# Design review of a minibinder against a threonyl/alanyl tRNA synthetase SAD domain-containing protein

This site asks a binder to fit against strands and loops crowded with lysine and arginine, interrupted by glutamate, histidine and threonine. Such side chains are well solvated, so a binder has to make up for the water it displaces from them. The target is a threonyl/alanyl tRNA synthetase SAD domain-containing protein from unclassified Bacteroidota, and the binder has 63 residues and three helices. All structures and effects on binding described here are computed estimates that have not been tested by experiment.

Target sequence: MSEKKNYHAPMHSAEHILNRTMVNMFGCERSEKCHIERKKSKCDFVLEKAPTEDEVKLLEQKIKDVISQNYDITEKILSFDEADKIFNLKRITKEQNPKVRIISIGDYDDCPCIGKHVKNTGELANFRITTTSFNEGVFRVRFKV

Starting binder: QRSLYDRLYDQLWDQFTDQAERLARQAAQNDPYYAANYYYYYYEYYDEDEAEREIERILRRIL

Computed backbone of the complex, before any changes:
Amino acid sequence: MSEKKNYHAPMHSAEHILNRTMVNMFGCERSEKCHIERKKSKCDFVLEKAPTEDEVKLLEQKIKDVISQNYDITEKILSFDEADKIFNLKRITKEQNPKVRIISIGDYDDCPCIGKHVKNTGELANFRITTTSFNEGVFRVRFKV
Amino acid sequence: QRSLYDRLYDQLWDQFTDQAERLARQAAQNDPYYAANYYYYYYEYYDEDEAEREIERILRRIL
């Protein structure tokens, strides 16, 4: 049935925090493969080695710390050329995207995004990492909000 | 026990989502706008409520 939500705003906002935190903590790229669902979500990250159990605990704690800051989540519209100077847009074209929507989580993260988000990180207070896995350089994080 | 359940659940969940992704990619193999249209293709092959019900049915039989 085509009426099901393709994503859930709390999950999508948590995904942005997870992505920025992964970049900050491990120096990796933002995930290009995420499954954002209503009850659970998962994101894949390319890493050279598996994070340790302590690093996963620290990752979760860092995300919870960001959430506890109660950052406002806001949006603004940039032209494609303005956004491309900042974000190096790889997956979209100017012809189909003359304007680009940017989602900001306080001063913690800025990211081009077309999805729905919550208005404040405090709405994500139940965030938890459930399981992780690492296979052939791909670290998968599964989480709930 | 609970940890085993979570691991098996997530393994099955990965199988359902990986299968849906493969089917979506196959269905869209000639679409030059696949990246922009991915979710329209994907959700033709994946329903999260159906997946949850099926995973729970399988786990009840195994566990």

Residues belong to the binder unless identified as the target's. On helix 1, D10, D14 and E21 form salt bridges, while W13 lies against target E37, K40, S41, K42 and R142. Helix 2 presents tyrosines, and helix 3 brings E48, D49 and E52 to target R38 and K39. Each step modifies the template, meaning the best design so far.

Step 1. D14Q with Y38D makes binding less likely, by the model. D14 forms salt bridges with target K42, R140 and R142, whereas Y38 only grazes target H35. The variant cannot be placed reliably. Removing the charge that faces this basic cluster is a plausible cause, although the two replacements are not separated.

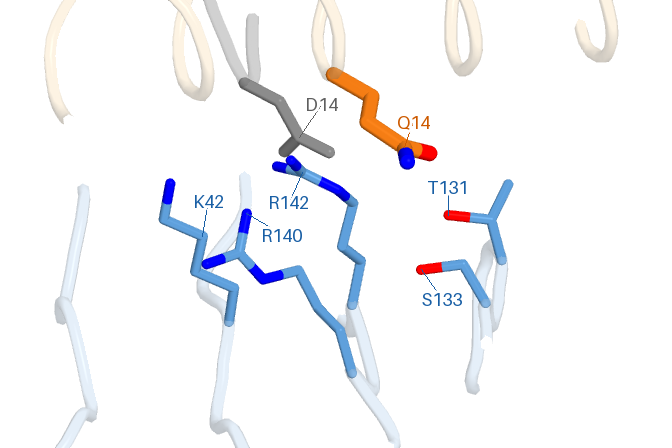
D14Q is shown with the old side chain in gray, the new one in orange, and target K42, T131, S133, R140 and R142 in blue. Here and below, any dashes link polar atoms that lie close in one sampled model; the description keeps to bonds found in a majority of the models.

Step 2. D14N, Y38R and E48Q together are predicted to destabilize the complex. The two amides cannot reproduce the salt bridges of D14 or the one between E48 and target R38, and arginine adds positive charge near a basic surface. This shift in charge may explain why no dependable arrangement emerges.

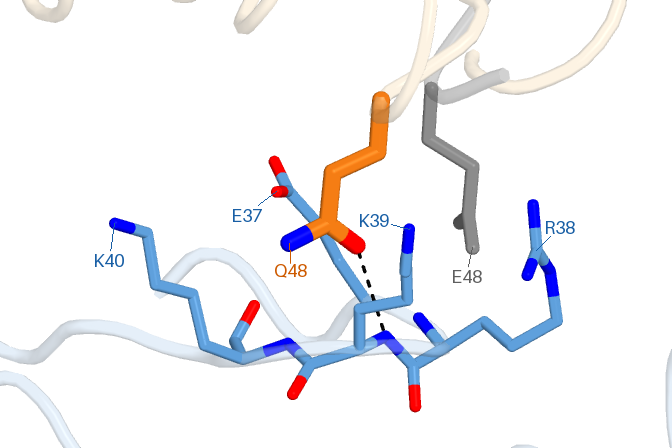
E48Q is shown beside target E37, R38, K39 and K40.

Step 3. D10S alone is predicted to stabilize the complex greatly, and it enters the template. Serine gives up the salt bridge to target K40 but keeps the hydrogen bond to target T131 and the packing against target T131 and R142. Elsewhere, E21 gains a hydrogen bond to target H35. A small hydroxyl may fit here more easily than a carboxylate held close to the helix.

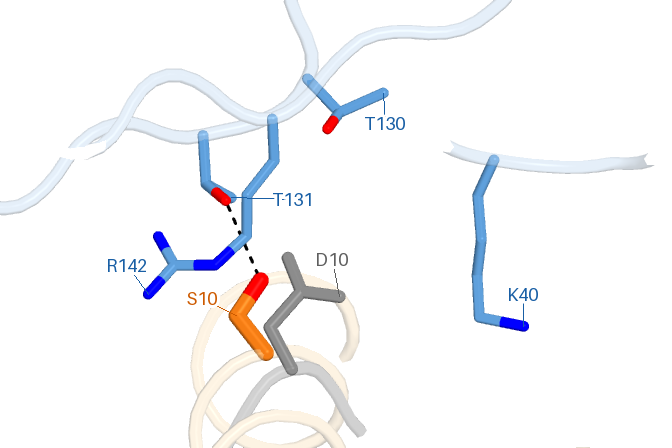
D10S is shown with target K40, T130, T131 and R142.

Step 4. With E21K and Y43F, the design is far less likely to bind, by the model. E21 pairs with target K33 and hydrogen-bonds to target H35, while Y43 rests against target K4. The variant has no reliable placement, perhaps because lysine turns the attraction to target K33 into repulsion, though the lost tyrosine hydroxyl could contribute.

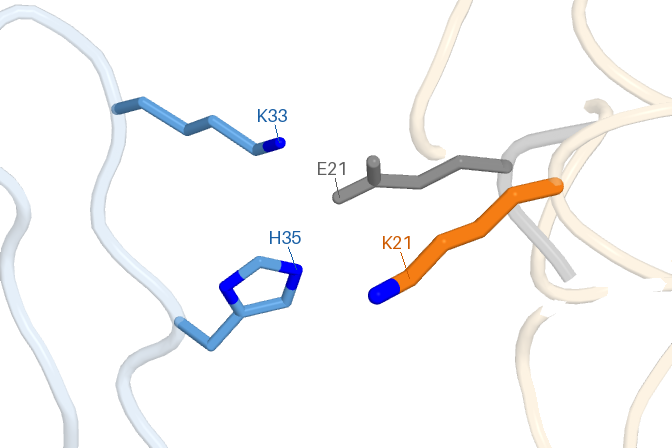
E21K is shown near target K33 and H35, with the variant laid onto the earlier design's pose.

Step 5. S10D with L23R strongly destabilizes the modeled complex. Aspartate recovers the salt bridge to target K40 and adds a hydrogen bond to target T130, while neither residue at position 23 keeps contact with the target. Taken with step 3, this points to the aspartate despite its extra polar contacts, although L23R could also disturb the binder's fold.

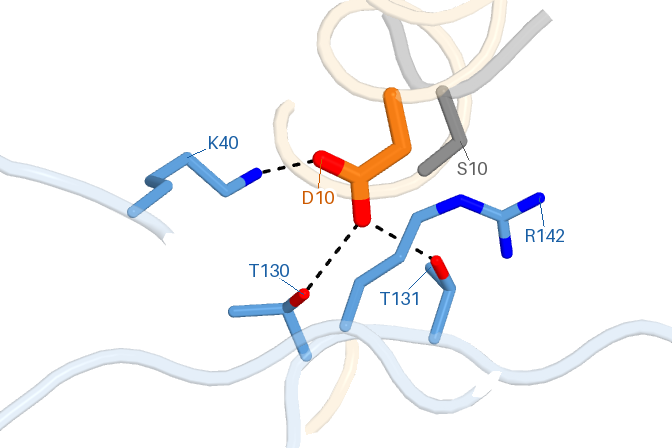
S10D is shown with target K40, T130, T131 and R142.

Step 6. S10E and A35R make the design more likely to bind, by the model, and both are carried forward. Glutamate keeps the hydrogen bond to target T131 and adds a salt bridge to target R142, which aspartate does not make, suggesting that reach matters. R35 meets target R91, where alanine has no steady partner. The binder also shifts, pairing D18 with target R140 and bringing Y33 against target Q96.

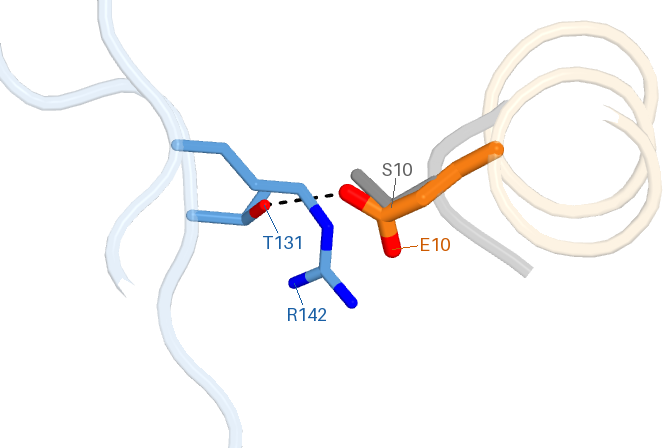
S10E is shown beside target T131 and R142.

Step 7. E10Y with D18N lowers the predicted likelihood of binding. Tyrosine still lies against target T131 and R142, and its hydrogen bond goes to target T130. However, the salt bridges from E10 to target R142 and from D18 to target R140 both disappear, and the ring's added packing apparently does not compensate.

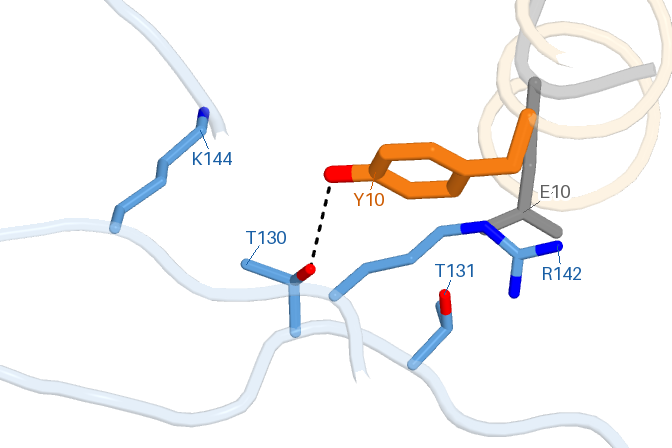
E10Y is shown with target T130, T131, R142 and K144.

Step 8. D14N, R35N and D49E are predicted to destabilize the complex severely. In the template, D14 engages the basic cluster, R35 touches target R91, and D49 pairs with target R38. The variant's contacts are too uncertain to read. Neutralizing D14 is again a suspect, but it is again accompanied by other changes.

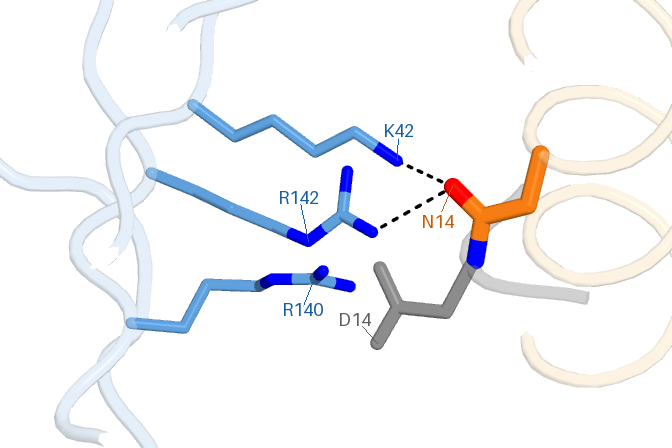
D14N is shown with target K42, R140 and R142.

Step 9. E10S with Y42I leaves the design less likely to bind, by the model. Serine retains the hydrogen bond to target T131 but loses the salt bridge to target R142, and isoleucine drops the tyrosine's contact with target H35. W13 and Y46 now touch that histidine, seemingly without making up the difference.

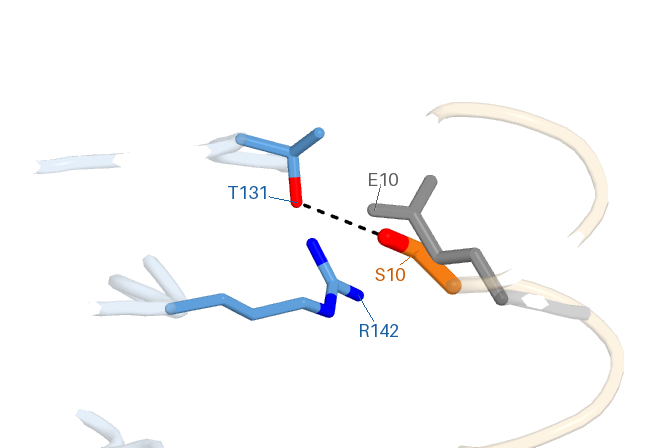
E10S is shown beside target T131 and R142.

Step 10. D6E leaves predicted binding essentially unchanged, so the template keeps D6. Neither acid holds a steady target contact from this part of helix 1, which fits the indifference to length.

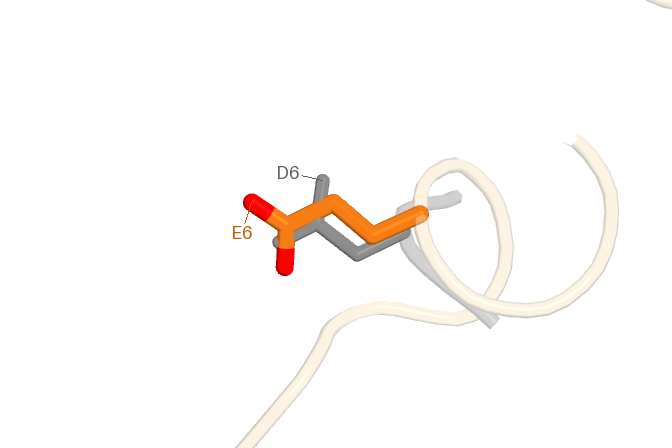
D6E is shown, with no target residue close enough to be drawn.

Step 11. E10S on its own is predicted to destabilize the complex. The salt bridge to target R142 goes, and the binder shifts, separating D18 from target R140 and Y33 from target Q96. This isolates a benefit of glutamate over serine in this template, probably through both ion pairing and the binder's placement.

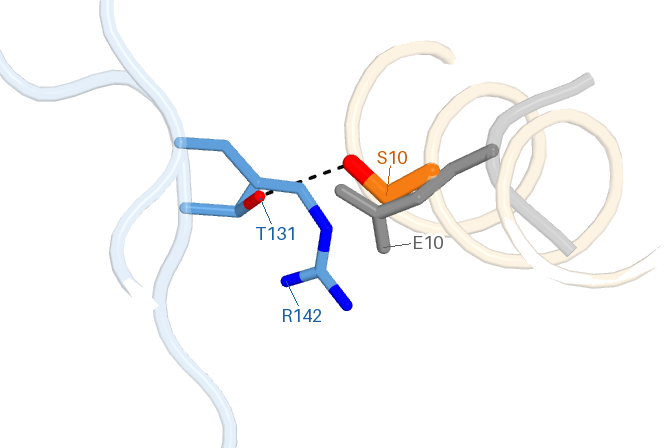
E10S is shown with target T131 and R142.

Step 12. E10F, E21D and E48D make binding much less likely, by the model. Phenylalanine keeps the packing against target T131 and R142 but forms neither polar interaction. D21 makes a salt bridge with target K33. The shorter D48 loses both the salt bridge and the backbone hydrogen bond to target R38, yet stays near the like charge of target E37. The losses at positions 10 and 48 are the likelier causes.

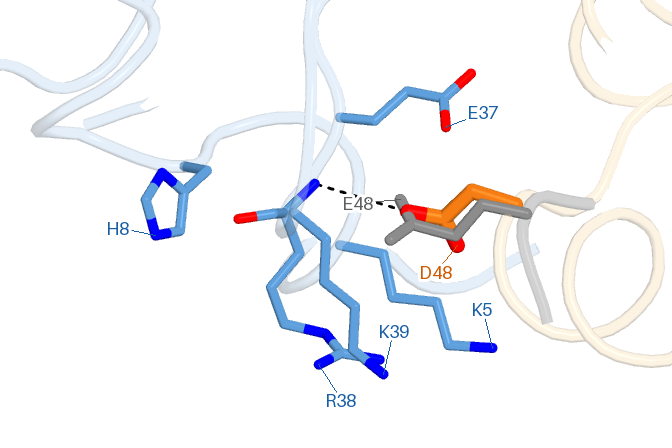
E48D is shown among target K5, H8, E37, R38 and K39.

Step 13. Y39F has little effect on the predicted stability of the complex and is not adopted. Tyrosine only brushes target C34, and phenylalanine settles against target Y7, so the hydroxyl seems dispensable in this template.

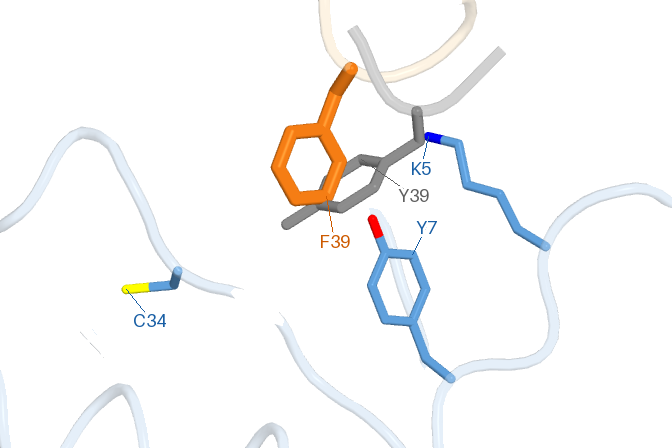
Y39F is shown with target K5, Y7 and C34.

Step 14. Combining E10S with Y43N destabilizes the modeled complex. Serine again forfeits the salt bridge to target R142, asparagine loses the tyrosine's packing against target K5, and the binder shifts. Because E10S is unfavorable alone, no separate cost can be assigned to Y43N.

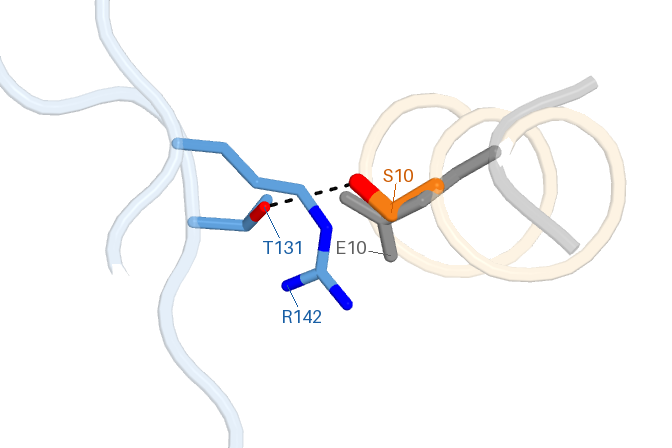
E10S is shown next to target T131 and R142.

Step 15. E21K, Y39F and Y46F sharply reduce the modeled likelihood of binding. In the template, E21 lies against target K33, and Y46 hydrogen-bonds to target E37. The variant finds no trustworthy placement. Since Y39F alone is tolerated, suspicion falls on lysine facing lysine, the missing hydroxyl at position 46, or both.

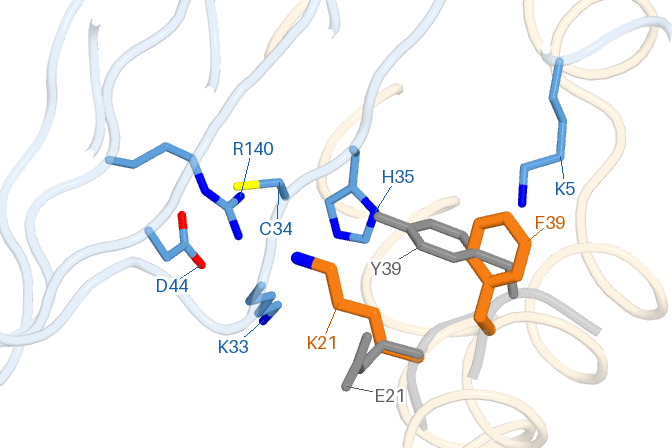
Y39F and E21K are shown with target K5, K33, C34, H35, D44 and R140, with the variant laid onto the earlier design's pose.

Step 16. With A36L, Y42F and E48L, the predicted complex is far less stable. A36 just reaches target I92, Y42 leans on target H35, and E48 holds target R38 by both side chain and backbone. Leucine cannot make those polar bonds, and added bulk at position 36 may also interfere, but the variant's geometry is too uncertain to tell.

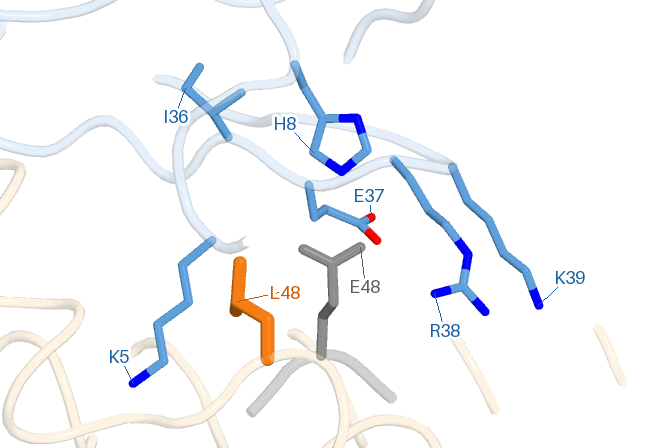
E48L is shown among target K5, H8, I36, E37, R38 and K39.

Step 17. R2H alone makes the design far less likely to bind, by the model. Arginine reaches from the N-terminal loop to target T131, while histidine keeps no target contact. That small loss does not readily explain so large an effect.

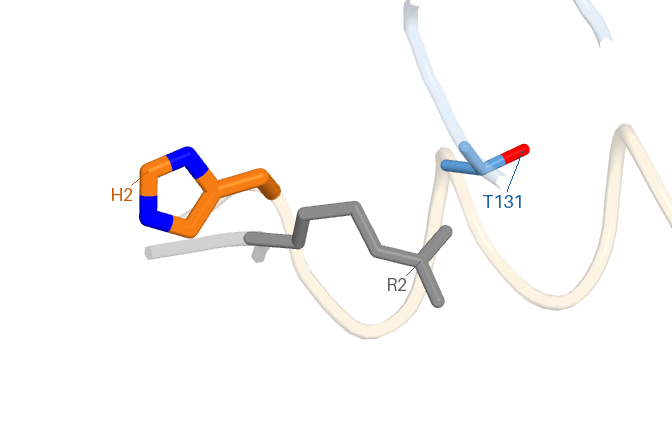
R2H is shown near target T131.

Step 18. Y33F with Y38L leaves the design about as likely to bind, by the model, and the template stands. Position 33 loses its packing against target Q96, and position 38 its glancing contact with target H35. Neither contact appears to contribute much here.

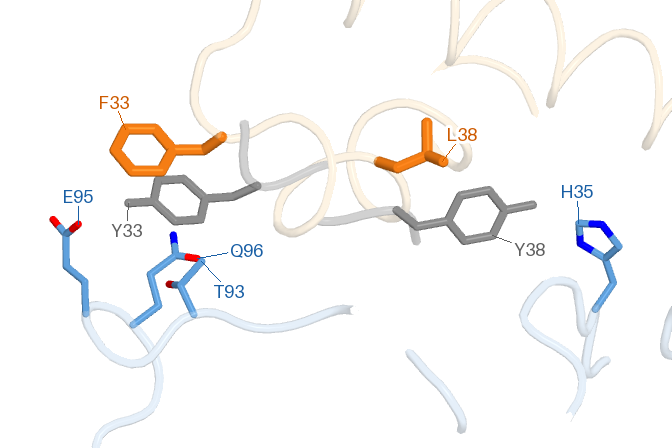
Y33F and Y38L are shown with target H35, T93, E95 and Q96.

Step 19. E10S, Y42I and Y43N together are predicted to stabilize the complex, and all are kept. Serine retains the hydrogen bond to target T131 without the salt bridge to target R142. I42 leaves target H35, and N43 trades packing against target K5 for a faint touch on target K4. As the binder shifts, W13 packs against target H35, Y38 hydrogen-bonds to it, and Y9 meets target K40. Subsets of these replacements are unfavorable in steps 9, 11 and 14, so removing both neighboring rings may allow a fit that removing only one does not.

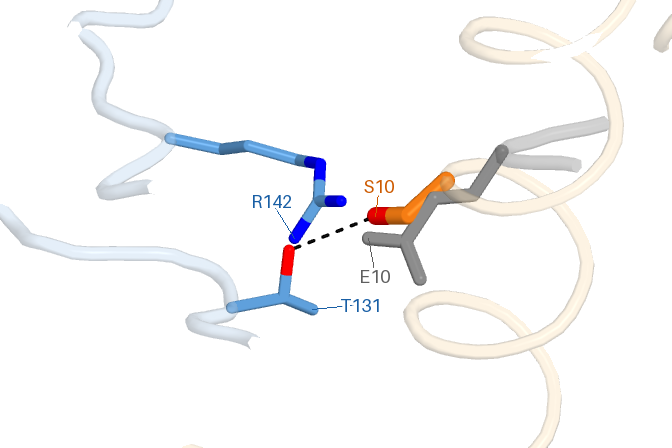
E10S is shown alongside target T131 and R142.

This last design is the best overall and, by the model, is far more likely to bind than the start. It carries D10S, A35R, Y42I and Y43N, and its interface is predicted with confidence.

Final binder: QRSLYDRLYSQLWDQFTDQAERLARQAAQNDPYYRANYYYYINEYYDEDEAEREIERILRRIL

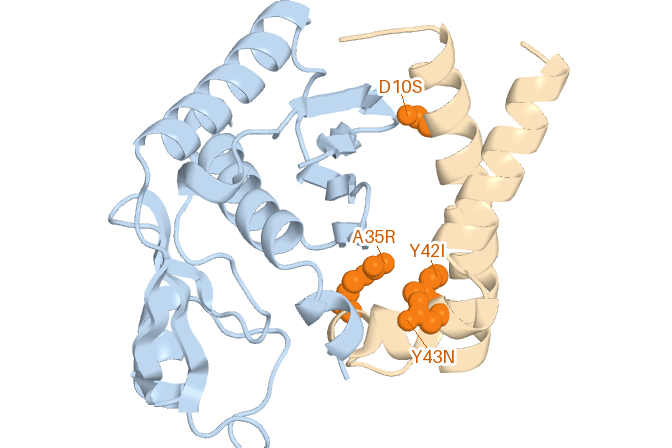
The whole final complex is shown with the target in pale blue, the binder in pale orange, and side chains that differ from the start as orange spheres.

The predictions favor acids placed to meet particular basic residues: D14 against target K42, R140 and R142, E21 against target K33, and E48, long enough to reach target R38. Support for these comes from contacts and combined replacements. D49 and E52 add salt bridges to target R38 and K39. W13 and T17, never varied, pack against target H35 and K42, while Y38 and Y46 offer hydroxyls to target H35 and E37, respectively.

At position 10, the model favors serine or glutamate hydrogen-bonded to target T131. Glutamate is preferred while Y42 and Y43 remain, but the best combination has serine with I42 and N43. The predictions argue against aspartate at position 10 and histidine at position 2. Less directly, they argue against an aromatic ring at position 10, a neutral residue at 14, lysine at 21, and a shortened or uncharged side chain at 48. Even on this basic surface, an extra salt bridge does not guarantee better predicted binding.